Antibody mutations against a YozE SAM-like protein

The target is a YozE SAM-like domain-containing protein from Bacillales: MLTYKEWLLKFINVDLPIGDIAKEVSVDPNFPNVKDYESIFSYLEGNHTSDSFMRVFEYSYKMYFDSTQK

The starting antibody Fv, numbered sequentially along each chain, is: VH: EVQLVQSGAEVKKPGESLKISCKGSGYTSTKVKMGWVRQMPGKGLEWMGDIRLRSSKTTYSEKFKVQVTISADKSISTAYLQWSSLKASDTAMYYCAREDRDKRDFPTIPYAYWGQGTLVTVSS VL: DIVMTQTPLSLSVTPGQPASISCRSSQSLEHIIYPAGLHWYLQKPGQSPQLLIYKASNRASGVPDRFSGSGSGTDFTLKISRVEAEDVGVYYCSQDFTDTITFGQGTKVEIK

Backbone model:
């Protein structure tokens, strides 16, 4: 089963906000490679991630969750 | 159930400092923002800024960023709005508001809960 | 900051008749994965604001179905199919599409 990071990186070349966050994630060696929403949210929050990035994360995570059914 | 209870009305003079509070209770996730909204007498709503309760990361309206300080004490689910030097033009009603979030809900629901308001009167 | 412009600023409605409030933003409030970051609040006389509609068209808990929201991009509308006495107050649109939140000027709804 794909992690959120693995799923997100499939959008790296999309010219939309999801692609922008995929590019940032692709160059972040510490970004959690996990399925768990809480772990990723806590990581982003601990880095004082912008609200814009957080909103794109929230909705793309919902897409990830819905498409992987967990 | 989430409830927001704000500190009581204040009557102050220009130049005085002030810190008002907004305490959340109920089933509260700390993965939410609490914001402050000003309403001058007879006027509309103005967003002042917010704070993420868990990280204390603040975001301010450009208009208010040098005029007030927003802070939080996550151990008691409380956000604060603070002035170092009040002006008569700060006379207004101040509301706090909070996002909703279920434990497994993503994304958040915007300002679903509002405090009762704190009236601040600044007069010489 | 995104400027939110409401029209009309004041509205007098006969009980039982429909009402419609428009909100226009200075830039688009949506993209493919994020629903429109446009919300509606009602402030009844002497009360705190309350969330009415979020993400353009979703009714908040406990909000009657006579309230509906629509629109996309920069143009949004709140409709009340049959105005009742308890619907009086000031209606505000707001956006949270960016890092900052802005409100419209408010639309005062009264019964005539």
């Amino acid at each position: 089963m794909l992690t959120y990071k693995e799923w997100l990186l499939k959008f790296i070349n999309v010219d939309l906000p999801i692609g922008d966050i995929a590019k940032e994630v692709s160059v972040d060696p510490n970004f959690p490679n996990v399925k768990d929403y809480e772990s990723i949210f806590s990581y982003l929050e601990g880095n004082h991630t912008s609200d814009s990035f957080m909103r794109v994360f929230e909705y793309s995570y919902k897409m990830y969750f819905d498409s992987t059914q967990k | 159930e989430v409830q927001l209870v704000q500190s009581g009305a204040e009557v102050k003079k220009p130049g005085e400092s002030l810190k008002i509070s907004c305490k959340g209770s109920g089933y509260t996730s700390t993965k939410v923002k609490m914001g402050w909204v000003r309403q001058m007498p007879g006027k509309g709503l103005e967003w002042m800024g917010d704070i993420r309760l868990r990280s204390s990361k603040t975001t301010y309206s450009e208009k208010f960023k040098v005029q007030v300080t927003i802070s939080a004490d996550k151990s008691i689910s409380t956000a604060y709005l603070q002035w170092s030097s009040l002006k008569a033009s700060d006379t207004a009603m101040y509301y706090c508001a909070r996002e909703d979030r279920d434990k497994r809900d993503f994304p958040t629901i915007p300002y679903a809960y509002w405090g009762q308001g704190t009236l601040v009167t600044v007069s010489s | 900051d995104i400027v939110m412009t409401q029209t009309p600023l004041s509205l007098s409605v006969t009980p039982g008749q429909p009402a419609s409030i428009s909100c226009r933003s200075s830039q688009s409030l949506e993209h493919i994965i994020y629903p429109a970051g446009l919300h509606w609040y009602l402030q009844k006389p002497g009360q705190s604001p309350q969330l009415l509609i979020y993400k353009a068209s979703n009714r908040a808990s406990g909000v009657p179905d006579r309230f509906s929201g629509s629109g996309s991009g920069t143009d949004f509308t709140l409709k009340i199919s049959r105005v009742e006495a308890e619907d009086v107050g000031v209606y505000y649109c707001s956006q949270d599409f960016t890092d900052t939140i802005t409100f419209g000027q408010g639309t005062k709804v009264e019964i005539k």

No antibody here has been made or tested, so all structures and binding effects are predictions.

VH R54, in CDR-H2, forms salt bridges with target E38 and E45 and a hydrogen bond to S42. Is VH R54Q likely to strengthen binding? No, it probably weakens it, and the candidate has no reliable bound structure. Glutamine can hydrogen bond but lacks the positive charge that these glutamates seem to favor. The starting design remains the template, meaning the best design so far, on which each candidate is built.

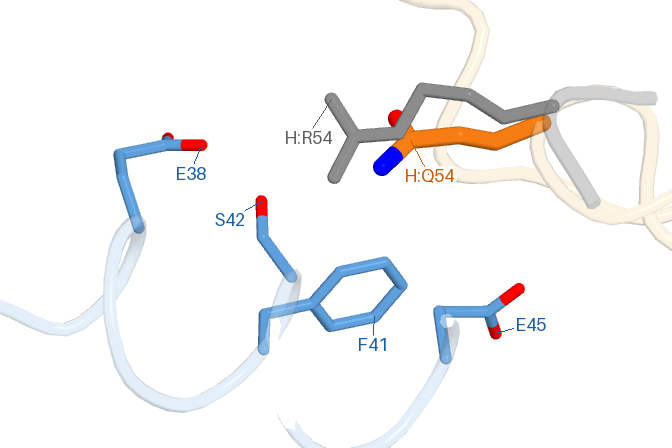
VH R54Q, with the old side chain gray, the new one orange, and target E38, F41, S42 and E45 blue. These views use one predicted model apiece and draw its polar contacts as dashes; the text goes by what most predictions agree on, which may be fewer bonds.

VH T108 only grazes target E58 and Y59, and VL G37 makes no lasting contact. Does VH T108Y + VL G37Q help or harm binding? It is predicted to help, and this candidate becomes the template. Both new residues hydrogen bond to target R55, and the glutamine also rests against it. Longer polar side chains apparently reach an arginine that the short ones miss, though neither mutation can be credited alone.

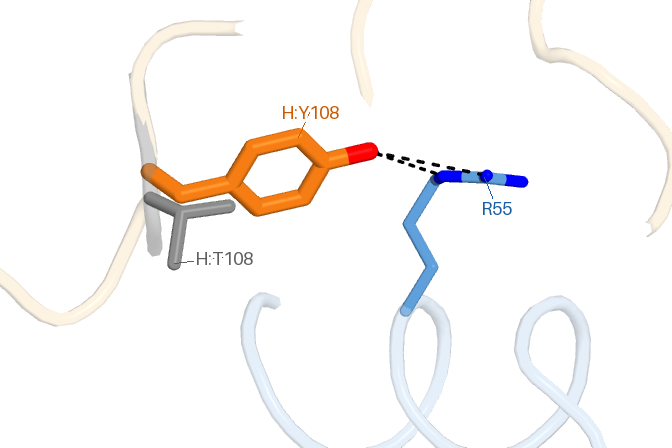
VH T108Y beside target R55.

VH D50 and VL D99 both sit near the like-charged target D51, and VL D99 hydrogen bonds to its backbone and to target S52. Would VH D50L + VL D99E bind any differently from the template? Yes, far more weakly, by prediction, with no dependable placement on the target. Leucine removes a negative charge, but it may fit poorly here, or the longer glutamate may upset the hydrogen bonds.

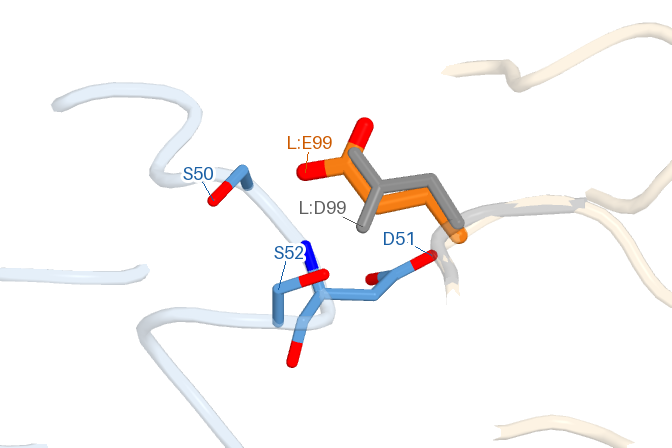
VL D99E, overlaid on the template's pose, with target S50, D51 and S52.

VL F97, in CDR-L3, hydrogen bonds to target R55 through its own backbone. Would VL F97V be a gain or a loss for binding? Neither one is expected, so the template stays. Valine keeps the bond, which suggests that the aromatic ring is dispensable for this contact.

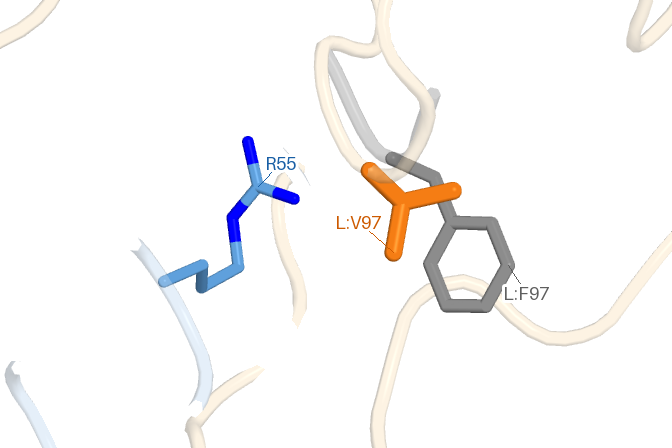
VL F97V beside target R55.

Neighboring VL D96 also offers its backbone to target R55. Is VL D96N likely to strengthen binding? No, it probably weakens it greatly, and the complex cannot be modelled with confidence. The backbone contact does not explain this, since asparagine could make it too. The negative charge may help attract R55 or hold the loop in shape.

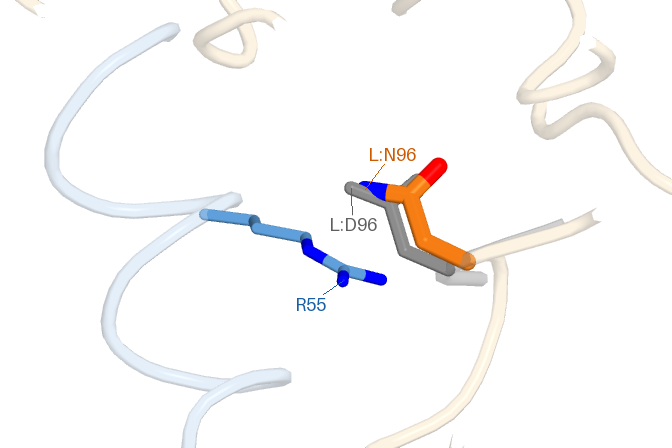
VL D96N beside target R55.

VH R54 pairs with target E38 and E45, while the backbone of VL F97 meets target R55. Does VH R54L + VL F97Y help or harm? It harms predicted binding severely, leaving no trustworthy pose. Leucine offers the glutamates neither charge nor side-chain hydrogen bonds, and the earlier glutamine result makes losing the arginine the likelier cause.

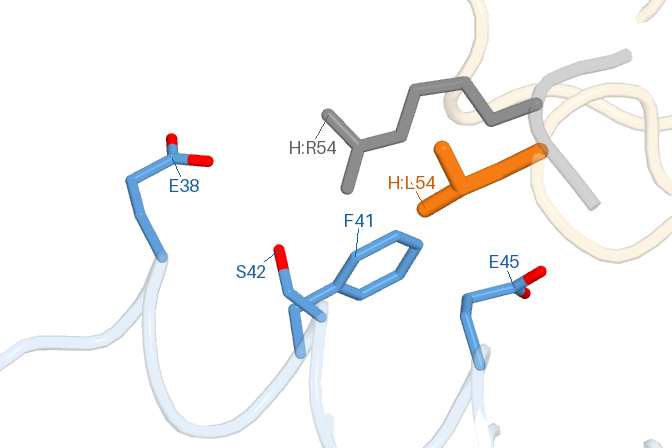
VH R54L with target E38, F41, S42 and E45.

VH R101 forms a salt bridge with target E58, and VL I33 lies against target I18, Y59 and S60. Would VH R101I + VL I33L change binding? Yes, it is predicted to be weaker. VH I101 finds no stable partner, VL L33 only skims the surface, and VH Y108 loses its hydrogen bond to target R55. The missing salt bridge is a plausible cause, though looser packing may contribute.

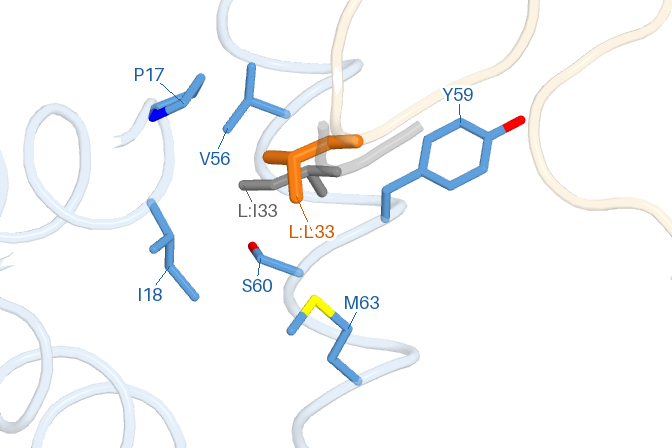
VL I33L with target P17, I18, V56, Y59, S60 and M63.

VL D96 holds target R55 by a backbone hydrogen bond. Would the smaller side chain of VL D96S be a gain or a loss? A large predicted loss, with no convincing bound arrangement. Serine and asparagine are both polar but neutral, so their shared result points to a need for aspartate's carboxylate.

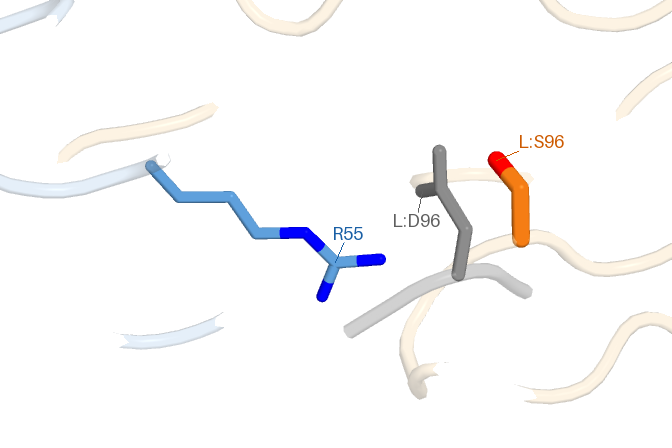
VL D96S beside target R55.

In CDR-H2, VH R54 bridges target E38 and E45, and VH K57 leans on target H48. Is VH R54Y + VH K57R likely to strengthen binding? No, it probably weakens it sharply, and the antibody's position becomes uncertain. K57R preserves charge and is not tried alone. Suspicion falls on position 54, where glutamine, leucine and now tyrosine all accompany a loss.

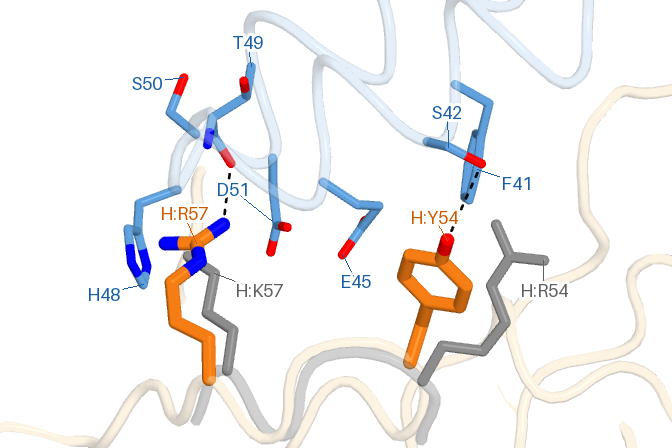
VH R54Y + VH K57R with target F41, S42, E45, H48, T49, S50 and D51.

In CDR-L1, VL H31 touches target P17, and VL I33 touches target I18, Y59 and S60. Does VL H31N + VL I33L help or harm? Neither, really, in the prediction, and the template is kept. VL N31 only brushes P17, while VL L33 settles against target V56, Y59 and M63. This hydrophobic patch seems able to accept leucine, hinting that VH R101I drives the earlier loss.

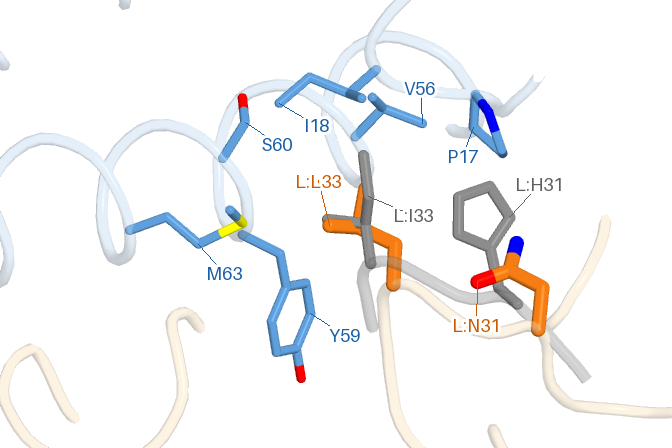
VL H31N + VL I33L with target P17, I18, V56, Y59, S60 and M63.

VH S55 sits against target E45, and VL P35 against target Y59. Would VH S55N + VL P35G bind any differently? Yes, it is expected to bind much more weakly, and no reliable complex emerges. Glycine may loosen CDR-L1 and give up proline's packing, or asparagine may crowd E45. The pair does not separate these possibilities.

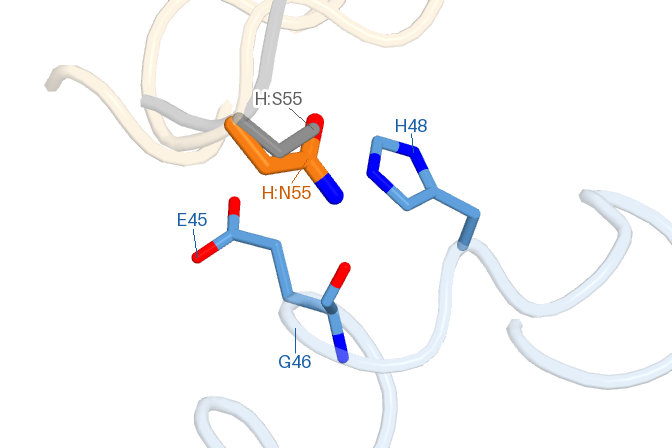
VH S55N, overlaid on the template's pose, with target E45, G46 and H48.

VH P107, in CDR-H3, rests on target Y59. Would VH P107V be a gain or a loss? A large predicted gain, making this candidate the template. Valine contacts both E58 and Y59 of the target. Elsewhere, VH R104 gains a salt bridge with target D66 and VH K57 a hydrogen bond to the backbone of target T49, although some contacts go, including the hydrogen bond from VH Y108 to target R55. Removing proline's constraint may let the loop seat better while keeping a hydrophobic side chain there.

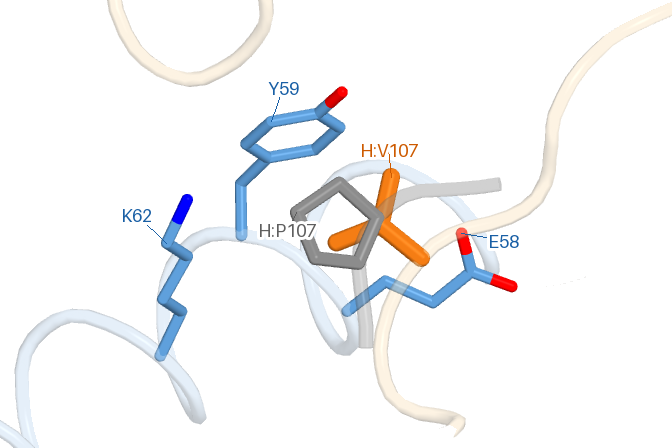
VH P107V with target E58, Y59 and K62.

VH F106 nestles among target Y37, Y61, K62 and F65, while VL D99 hydrogen bonds to the backbone of target D51. Is VH F106V + VL D99S likely to strengthen binding? No, it probably weakens it greatly. Valine keeps Y37 and Y61 but no longer reaches K62 or F65, and serine hardly meets D51. An underfilled aromatic patch and a lost hydrogen bond could both outweigh any relief of charge repulsion.

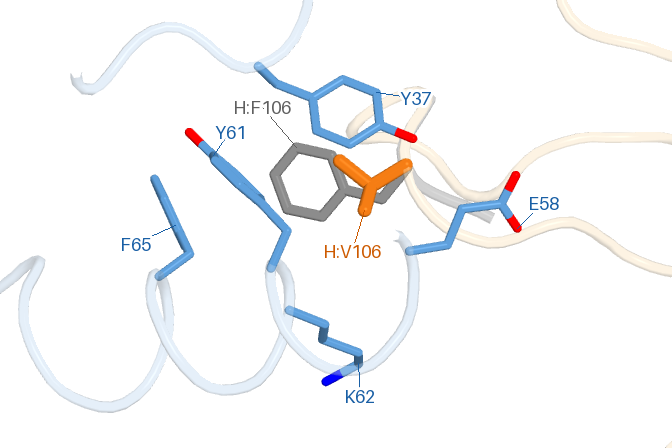
VH F106V with target Y37, E58, Y61, K62 and F65.

VL I32 touches target P17, and the backbone of VL F97 bonds to target R55. Does VL I32P + VL F97Y help or harm? It helps predicted binding, and both mutations enter the template. The new residues make the same contacts as the old, so contacts do not explain the gain. Proline might steady CDR-L1, but its effect cannot be separated from tyrosine's.

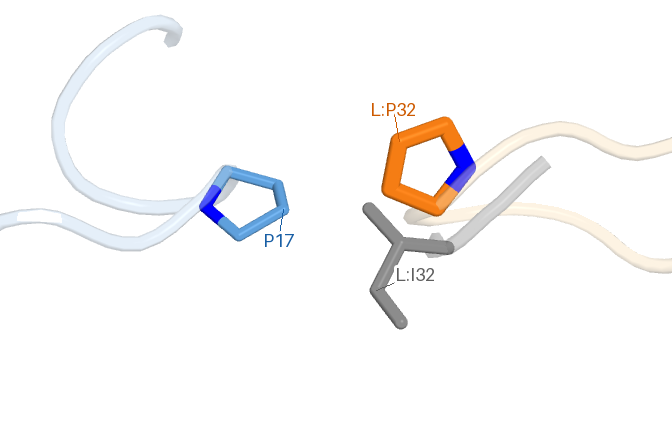
VL I32P beside target P17.

VH K31, in CDR-H1, lies along target Y37 and F41 and forms a salt bridge with E38. Would VH K31R bind any differently? No, essentially no difference is predicted, and the template keeps lysine. Arginine makes the same contacts, so either long, positive side chain appears to serve.

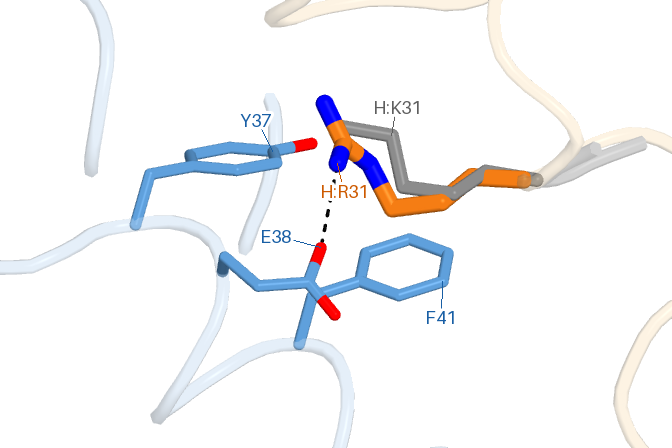
VH K31R with target Y37, E38 and F41.

The best design overall carries VH P107V + VH T108Y + VL I32P + VL G37Q + VL F97Y. It has a confidently modelled interface and is predicted to bind far better than the start: VH: EVQLVQSGAEVKKPGESLKISCKGSGYTSTKVKMGWVRQMPGKGLEWMGDIRLRSSKTTYSEKFKVQVTISADKSISTAYLQWSSLKASDTAMYYCAREDRDKRDFVYIPYAYWGQGTLVTVSS VL: DIVMTQTPLSLSVTPGQPASISCRSSQSLEHPIYPAQLHWYLQKPGQSPQLLIYKASNRASGVPDRFSGSGSGTDFTLKISRVEAEDVGVYYCSQDYTDTITFGQGTKVEIK

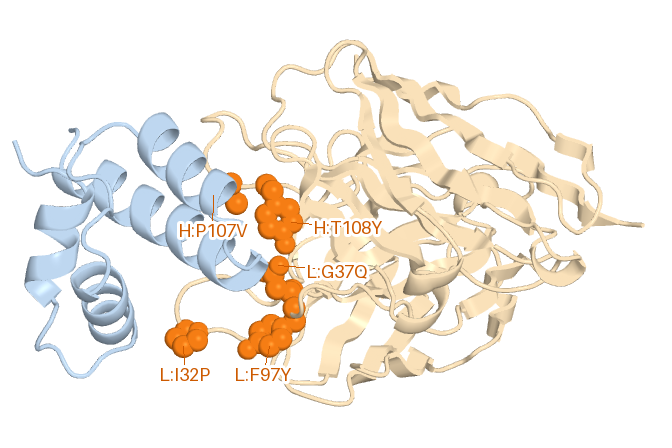
The whole final complex, with the target pale blue, the antibody pale orange, and side chains that differ from the start as orange spheres.

What does this target want from a binder? The predictions favor positive VH side chains facing its acidic residues. The clearest case is VH R54 at target E38 and E45, joined by lysine or arginine at VH 31 for E38, VH K33 and R52 for D51, VH R101 for E58, and VH R104 for D66. Around target R55, they favor aspartate at VL 96 and the pairing of VH Y108 with VL Q37, while VL 97 works through its backbone and tolerates several side chains.

For packing, the predictions favor valine over proline at VH 107, against target E58 and Y59, and support keeping the large ring of VH F106 among target Y37, Y61 and F65. In CDR-L1, they support proline at VL 32 (tried together with VL Y97), isoleucine or leucine at VL 33, and retaining VL P35 against target Y59. They argue most directly against neutral replacements for VH R54 or VL D96. On the weaker evidence of paired mutations, they also discourage removing the charge of VH R101, shrinking VH F106, or replacing VH D50 or VL D99 merely because they sit near a like charge.